Designing a minibinder against a DUF2442 domain-containing protein

The target is a DUF2442 domain-containing protein from a Gammaproteobacteria bacterium.

Target sequence: MDETLIWRQCTDASERPMWCLLERIETSSITCTQGVYVIWHGGDEPETVRVGQAFFQPLAETLEALRGDEEVLAFRANGLFVTWAEVADAHKLDGVERYLGDRLEPLLGRRLAADPIEVNLPWGDE

Starting binder sequence: DKSEITIFREFFEDDLNDEEFNQFVNFLKANITTKQFKKFIKSGEEGKKALEKYLKEFKKLIQ

Predicted starting complex, target first:
Amino acid sequence: MDETLIWRQCTDASERPMWCLLERIETSSITCTQGVYVIWHGGDEPETVRVGQAFFQPLAETLEALRGDEEVLAFRANGLFVTWAEVADAHKLDGVERYLGDRLEPLLGRRLAADPIEVNLPWGDE
Amino acid sequence: DKSEITIFREFFEDDLNDEEFNQFVNFLKANITTKQFKKFIKSGEEGKKALEKYLKEFKKLIQ
């Protein structure tokens, strides 16, 4: 494992960790600006919908735009969940996103040509 | 479609090592807005030339 990421979560009414709903995140509370995100749907067989990065545009604004993305919203029937993680070194962004794409096989988007940088997955150990 | 960082890296891949690349990104974030950056990335050669002016200033700082 080349990098260890801290995947951000929301809290429920009992202050327990839960994965954030894309439509309900408080983007004004997101302080890290540069990193990666993963969106998935909550159907009977959950699937990764999109992986991506925020490079120059802050993560908060990037996630806000995704709430209006028609291709992502096509999967909303069973709930859309999101998590994100800071990547402090900009030169690693494409490699981290590439690795996530290889492992998670998102329904949307293309694989980047960058060499993959191995990271921990949001819900699994690596 | 290439990501914004891929386009940006291709502009300067022969000029900067990884650490310098990270430092230049931080320099740009302190000196231009997201809107300006996006305009430069979309403007092809003219945008590259604009970013090269910032690269010259950045290199003076790290000499």
């Amino acid at each position: 494992m080349d990098e260890t990421l801290i995947w951000r979560q929301c809290t429920d009414a009992s202050e327990r960790p839960m994965w954030c709903l894309l439509e309900r995140i408080e983007t004004s509370s997101i302080t890290c600006t540069q990193g990666v995100y993963v969106i998935w749907h909550g159907g009977d067989e959950p699937e990764t919908v999109r992986v991506g990065q925020a490079f120059f545009q802050p993560l908060a604004e990037t996630l806000e735009a995704l709430r209006g993305d028609e291709e992502v919203l096509a999967f909303r029937a069973n709930g859309l969940f999101v998590t994100w993680a800071e990547v402090a070194d900009a030169h690693k962004l494409d490699g981290v996103e590439r690795y996530l794409g290889d492992r998670l096989e998102p329904l949307l988007g293309r694989r980047l040509a960058a060499d993959p940088i191995e990271v921990n997955l949001p819900w699994g150990d690596e | 479609d290439k990501s914004e960082i891929t386009i940006f890296r291709e502009f300067f891949e022969d000029d900067l090592n990884d650490e310098e690349f990270n430092q230049f990104v931080n320099f740009l974030k302190a000196n231009i807005t997201t809107k300006q950056f996006k305009k430069f990335i979309k403007s092809g050669e003219e945008g590259k030339k604009a970013l090269e002016k910032y690269l010259k200033e950045f290199k003076k700082l790290i000499q």

All structures and outcomes here are computed predictions, and none has been measured.

1. How does I5V+T33F+T34V compare with the starting binder, the first reference? Binder Ile5, in helix 1, rests on target Phe55, Ala90 and Leu93, loop residue Thr33 grazes target Phe56, and Thr34, in helix 3, meets target Gln57. Prediction: The variant ranks better and becomes the reference. Val5 keeps Phe55, Phe33 only brushes Phe56, and Val34 touches both Gln57 and Phe56. A nonpolar side chain beside that ring may help, although the three swaps cannot be separated.

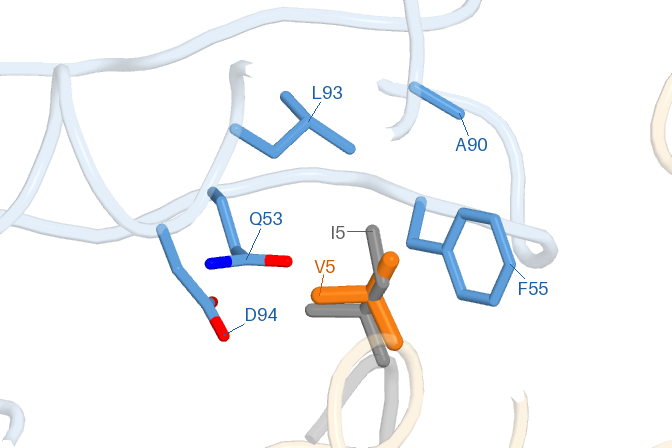
I5V near target Phe55, Ala90 and Leu93, with the old side chain gray, the new one orange and target residues blue. Each close-up shows one of several predicted models, with close polar atoms joined by dashes; only those that persist from model to model count as bonds in the text.

2. What does E4Y+V25L do? Binder Glu4 skims target Phe55, while Val25, in helix 2, lies against target Phe55 and Ala90. Prediction: This pair is predicted to bind far worse, so the reference stands. No reliable binding arrangement emerges. Leucine may be too long for the space valine fills, though the tyrosine could also be responsible.

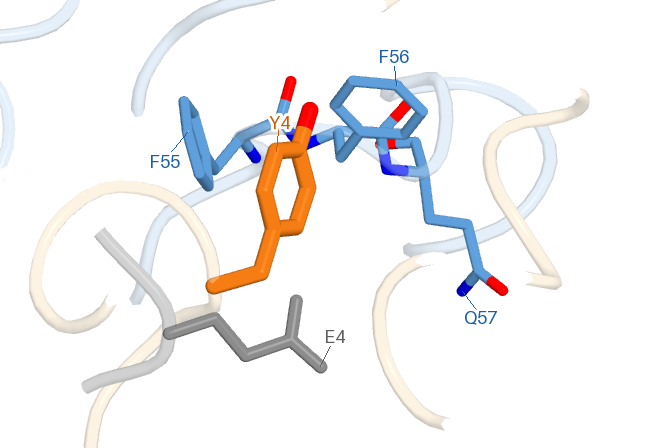
E4Y, overlaid on the reference pose, with target Phe55, Phe56 and Gln57.

3. What follows from K29V+F37Q? In helix 2, binder Lys29 hydrogen-bonds to target Gln34 and the Phe55 backbone and leans on Phe56. Binder Phe37, in helix 3, contacts both target rings. Prediction: The modelled interface deteriorates sharply, and the binder's placement becomes uncertain. Valine cannot make lysine's side-chain hydrogen bonds, and glutamine is probably a poor substitute for an aromatic face.

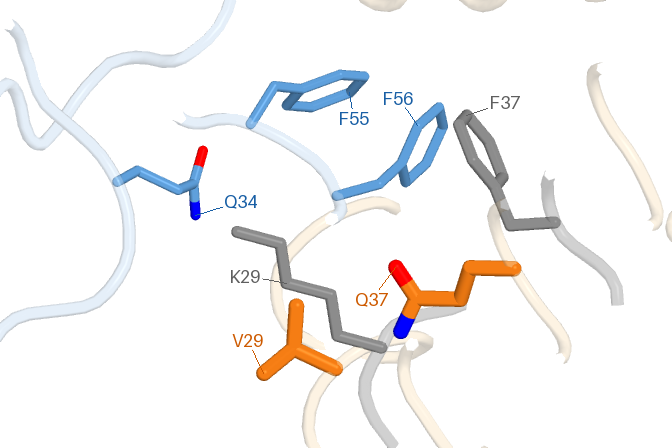
K29V and F37Q beside target Gln34, Phe55 and Phe56.

4. How does T6K+F37V fare? Binder Thr6 hydrogen-bonds to target Asp94, and Phe37 covers target Phe55 and Phe56. Prediction: It ranks far worse. Lys6 hardly reaches Asp94 despite their opposite charges, and Val37 retains only Phe56. Binder Val25 picks up Phe56, but Ile32 loses it, and Asn22 stops packing against target His91. Both the missing hydrogen bond and the smaller side chain at 37 plausibly contribute.

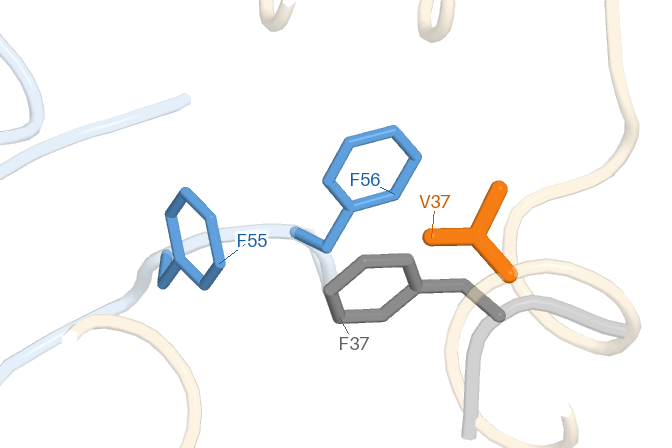
F37V with target Phe55 and Phe56.

5. What is the effect of V5F+V25F? Both binder valines touch target Phe55, and Val25 also meets Ala90. Prediction: The swaps are expected to reduce affinity greatly, and the complex has no dependable pose. Two added rings probably crowd a site that compact side chains already fill.

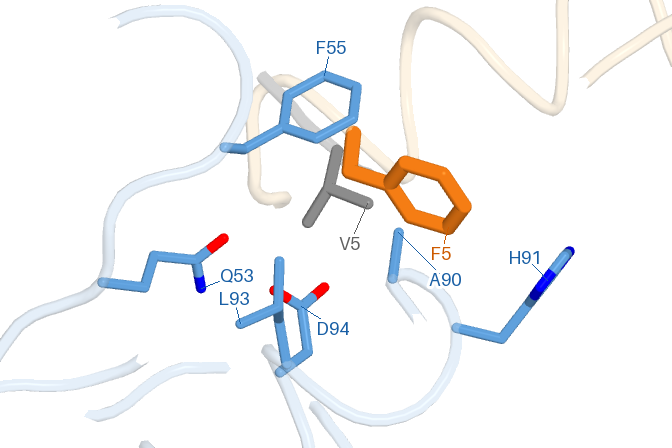
V5F amid target Gln53, Phe55, Ala90, Leu93 and Asp94.

6. Where does N22K+F37I rank? Binder Asn22, in helix 2, nestles against target Asp89 and His91, hydrogen-bonding to both and to the backbone of Ala90 and His91. Phe37 sits on target Phe55 and Phe56. Prediction: The variant ranks much worse and cannot be placed with confidence. Lysine could pair with Asp89, but likely cannot reproduce the short amide's network. Isoleucine stays hydrophobic yet lacks phenylalanine's flat face.

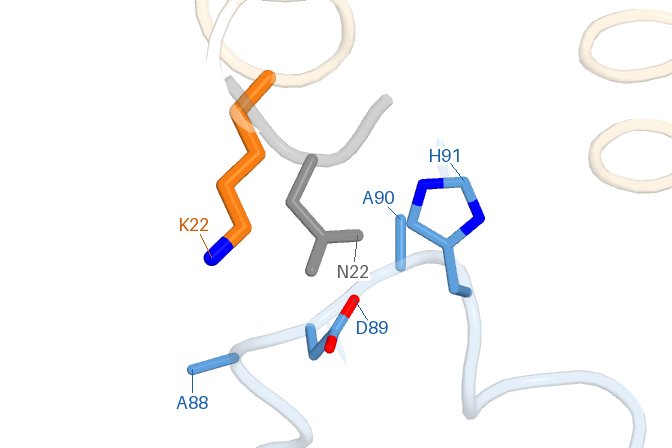
N22K next to target Asp89, Ala90 and His91.

7. What happens with F8W+L28R+K29V? Binder Phe8, in helix 1, touches target Phe55, and Leu28, in helix 2, touches Phe56. Lys29 bonds to target Gln34 and the Phe55 backbone. Prediction: Far weaker binding is predicted, with no settled pose. Extra bulk at 8, a charge at 28 and lost hydrogen bonds at 29 are all possible causes.

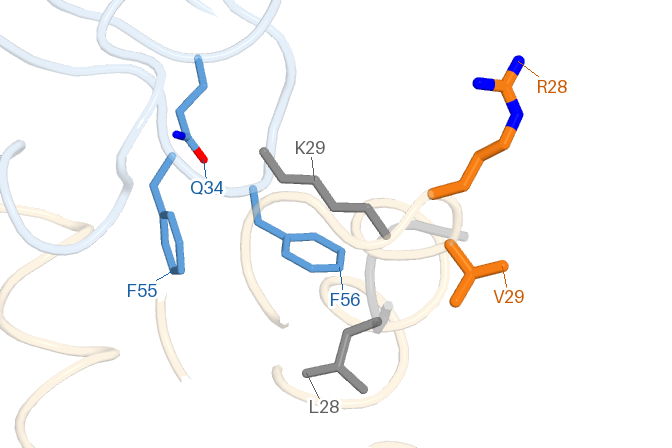
K29V and L28R, overlaid on the reference pose, with target Gln34, Phe55 and Phe56.

8. What comes of E4I+K29M? Binder Glu4 has only a glancing contact with target Phe55, whereas Lys29 combines its hydrogen bonds with packing on target Phe56. Prediction: The modelled interface deteriorates markedly. Ile4 now rests on Phe55, binder Val5 reaches target Ala90 and Leu93, and Met29 keeps Phe56 but forms neither hydrogen bond. This suggests that added nonpolar contact cannot make up for lysine's polar tip.

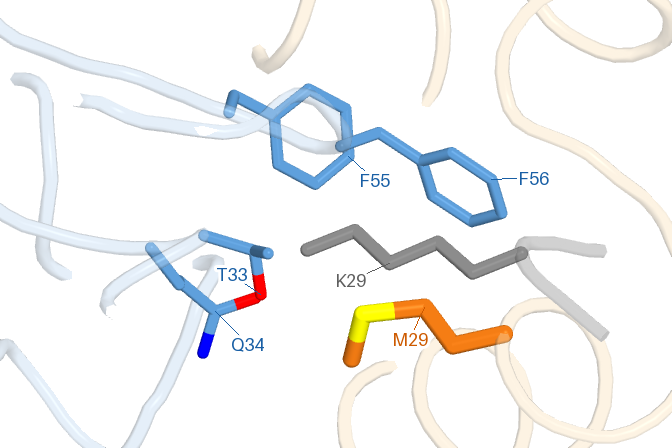
K29M near target Gln34, Phe55 and Phe56.

9. How does E4Q+F21M+N22S compare? Binder Glu4 brushes target Phe55. In helix 2, Phe21 lies on target Ala90 and His91, and Asn22 bonds to the Asp89 to His91 stretch. Prediction: It is predicted to bind much worse. Gln4 remains marginal, and neither Met21 nor Ser22 holds a lasting contact. Binder Val5 gains Ala90 as Val25 loses it, and Lys38 trades packing for a hydrogen bond with target Gln57. Releasing the His91 region is the likely cost.

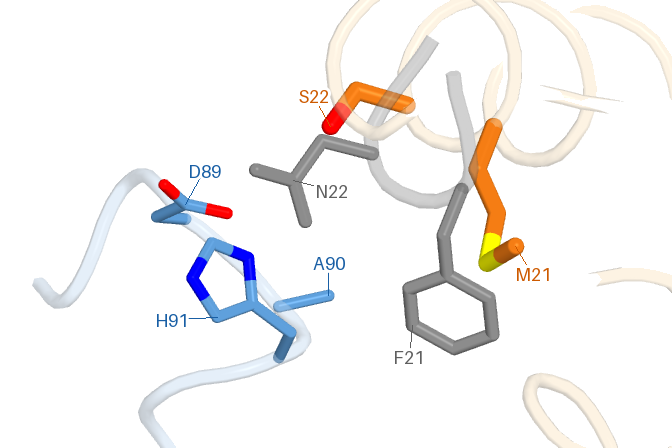
N22S and F21M with target Asp89, Ala90 and His91.

10. What does D18L+F21L+K29Q change? Binder Asp18, in helix 2, and Phe21 both touch target His91, with Phe21 also on Ala90. Lys29 bonds to target Gln34 and the Phe55 backbone. Prediction: The variant ranks worse. Leu18 keeps His91, but Leu21 falls out of steady contact, and binder Asn22 loses His91 too. Gln29 stays against target Phe56 and bonds to its backbone instead. That substitute bond may soften the loss, though its effect is not isolated.

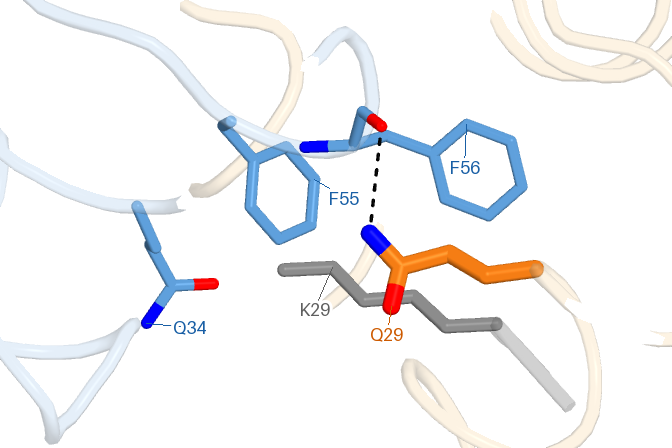
K29Q beside target Gln34, Phe55 and Phe56.

11. What about K29E+F33R+F37R? Binder Lys29 donates hydrogen bonds to target Gln34 and the Phe55 backbone, Phe33 skims target Phe56, and Phe37 contacts both rings. Prediction: A large drop in affinity is expected, and no trustworthy pose remains. Glutamate cannot donate those bonds, and arginine at 37 brings a charge to a patch that seems to prefer a neutral ring.

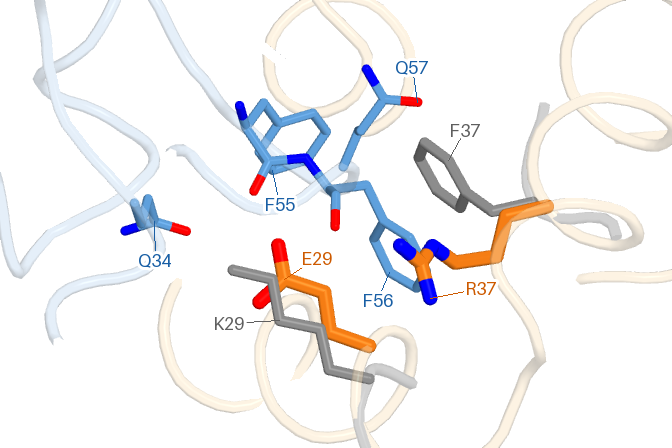
K29E and F37R, overlaid on the reference pose, with target Gln34, Phe55, Phe56 and Gln57.

12. How does V25N+F33Y+V34W do? Binder Val25 touches target Phe55 and Ala90, Phe33 grazes Phe56, and Val34 meets Phe56 and Gln57. Prediction: This variant ranks far worse. Trp34 extends to target Pro58 and Glu61, while Tyr33 makes no stable contact. Asn25 keeps Phe55 and bonds to target Gln34 but leaves Ala90, and binder Asn22 loses His91. The wider reach at one end apparently fails to offset the loosening at the other.

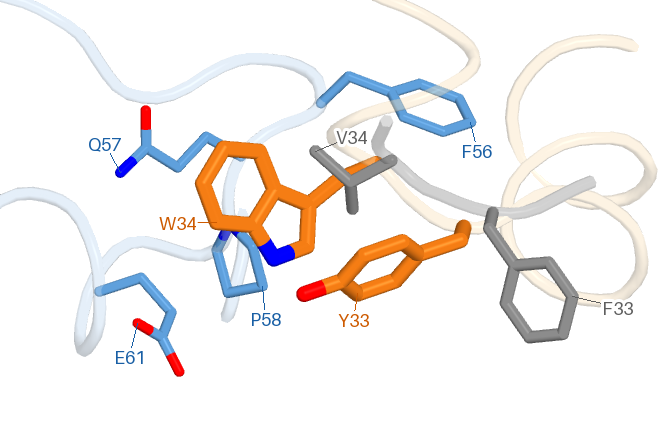
V34W and F33Y with target Phe56, Gln57, Pro58 and Glu61.

13. What results from F8G+F21Y+N22D? Binder Phe8 rests on target Phe55, Phe21 on Ala90 and His91, and Asn22 bonds to Asp89 through His91. Prediction: The modelled interface deteriorates severely, leaving the binding position unresolved. Glycine removes packing and may destabilize helix 1, tyrosine adds a hydroxyl that might not fit, and aspartate could repel target Asp89.

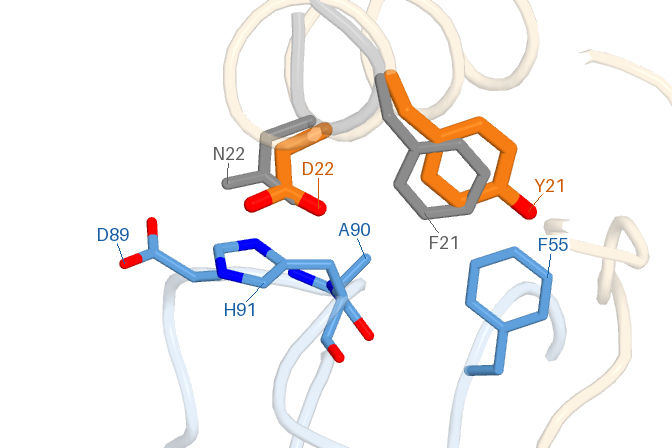
N22D and F21Y, overlaid on the reference pose, with target Asp89, Ala90 and His91.

14. What is the outcome of F8L+K42A? Binder Phe8 contacts target Phe55, while Lys42, in helix 3, has no lasting contact with the target. Prediction: The pair is expected to enhance affinity and becomes the reference. Leu8 keeps Phe55, binder Glu4 now settles against that ring, and Ala42 stays clear of the target. A somewhat smaller hydrophobic residue may let helix 1 sit more snugly, or alanine may stabilize helix 3.

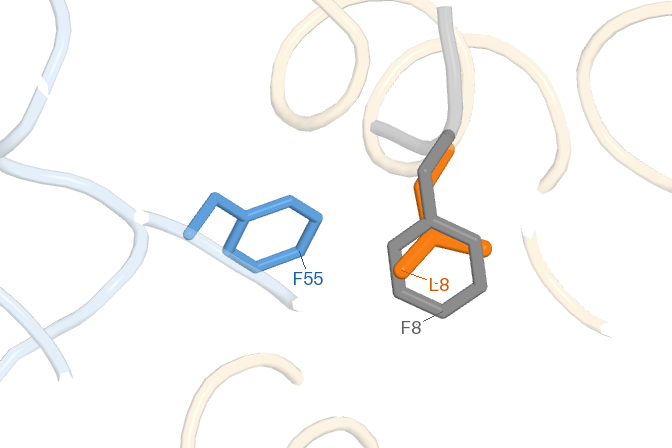
F8L against target Phe55.

15. How does K29M+F37K measure up? Binder Lys29 bonds to target Gln34 and the Phe55 backbone, and Phe37 lies across Phe55 and Phe56. Prediction: It is predicted to bind far worse than the new reference, with no convincing pose. The swaps probably mismatch both sites, putting a nonpolar tip among hydrogen-bond partners and a charge against the rings.

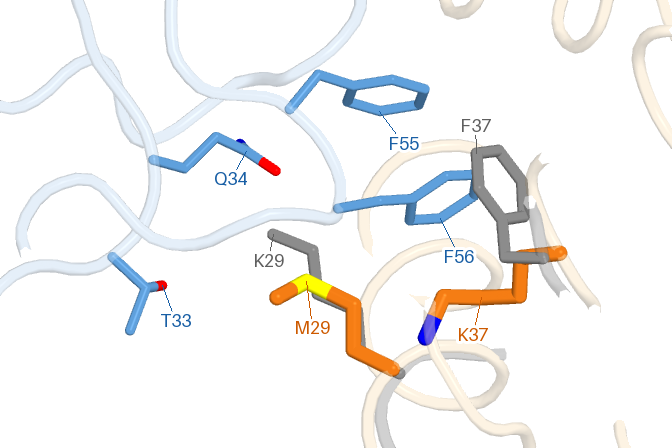
K29M and F37K near target Gln34, Phe55 and Phe56.

16. What does F21V+L28M+K29E bring? Binder Phe21 touches target Ala90 and His91. Leu28 and Lys29 flank target Phe56, with the lysine also making its hydrogen bonds. Prediction: The ranking is much worse, and the binder finds no clear placement. Valine is likely too short to reach His91, and glutamate reverses the charge at 29. The milder swap at 28 cannot be judged separately.

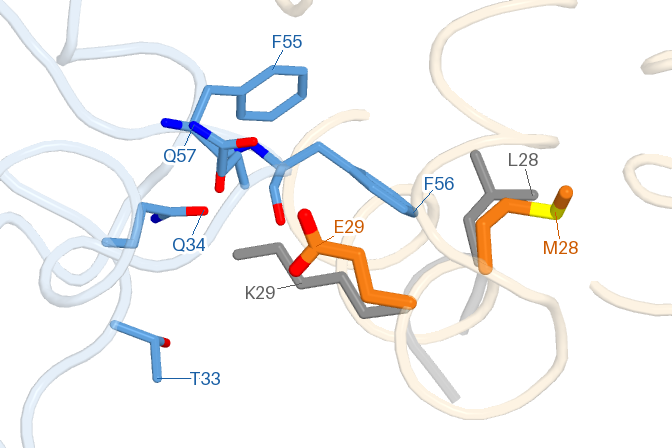
K29E and L28M, overlaid on the reference pose, with target Gln34, Phe55 and Phe56.

17. Where does F21L+V34Q stand? Binder Phe21 rests on target Ala90 and His91, and Val34 on Phe56 and Gln57. Prediction: Affinity is expected to fall steeply. Gln34 of the binder keeps valine's partners and adds a hydrogen bond to target Glu61, but Leu21 scarcely reaches His91. Binder Leu8 loses Phe55 and Val25 loses Ala90, which suggests that the ring at 21 also supports its neighbors.

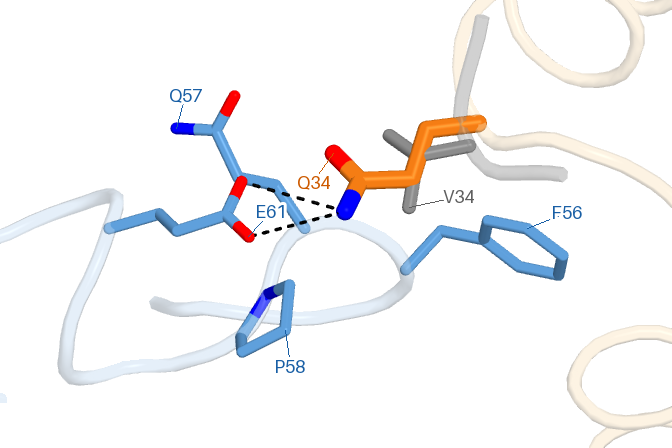
V34Q with target Phe56, Gln57, Pro58 and Glu61.

18. How does V5P+F33T+A50E turn out? Binder Val5 touches target Phe55 and Ala90, Phe33 brushes Phe56, and Ala50, in helix 4, has no steady contact. Prediction: The modelled interface improves, and this variant becomes the reference. Pro5 fits against target Gln53, Phe55 and Asp94, Thr33 remains peripheral, and Glu50 stays off the target. The gain comes despite binder Glu19 approaching the like-charged target Asp89. Proline may suit the start of helix 1, but no variant tests it alone.

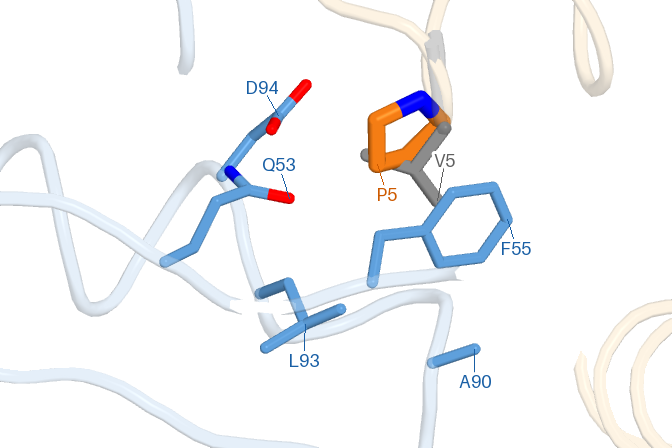
V5P among target Gln53, Phe55, Ala90, Leu93 and Asp94.

Variant 18 is the best design overall. It has a confidently modelled interface and ranks far better than the start, from which it differs by I5P+F8L+T34V+K42A+A50E.

Final binder sequence: DKSEPTILREFFEDDLNDEEFNQFVNFLKANITVKQFKKFIASGEEGKKELEKYLKEFKKLIQ

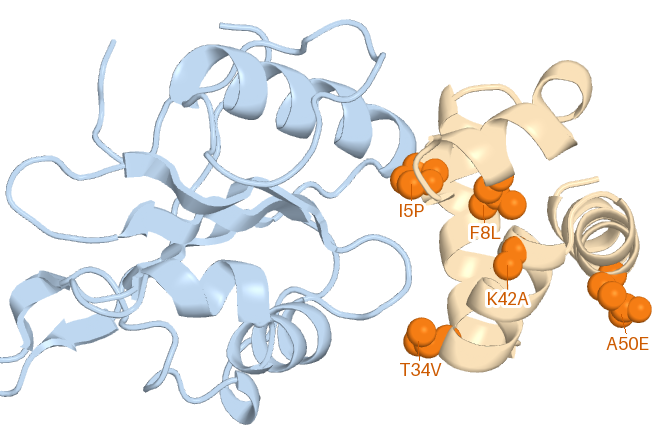
The final complex, with the target pale blue, the binder pale orange and side chains that differ from the start as orange spheres.

What does this target want from a binder? The predictions favor nonpolar cover for target Phe55 and Phe56: an aromatic Phe37, compact residues at binder positions 5, 25 and 34, and aliphatic ones at 8, 28 and 32. Around target Ala90 and His91, they favor the ring of binder Phe21. They also favor well-placed hydrogen bonds, from binder Asn22 to target Asp89 through His91, from Lys29 to target Gln34 and the Phe55 backbone, and from Ser3 and Thr6 to target Asp94.

Every variant that replaces binder Phe21, Asn22, Val25, Lys29 or Phe37 ranks worse, although always alongside other swaps. The predictions therefore argue against adding bulk at 5 and 25, placing charges at 28 or 37, and giving up the established hydrogen bonds or the Phe21 ring for extra contacts at the rim.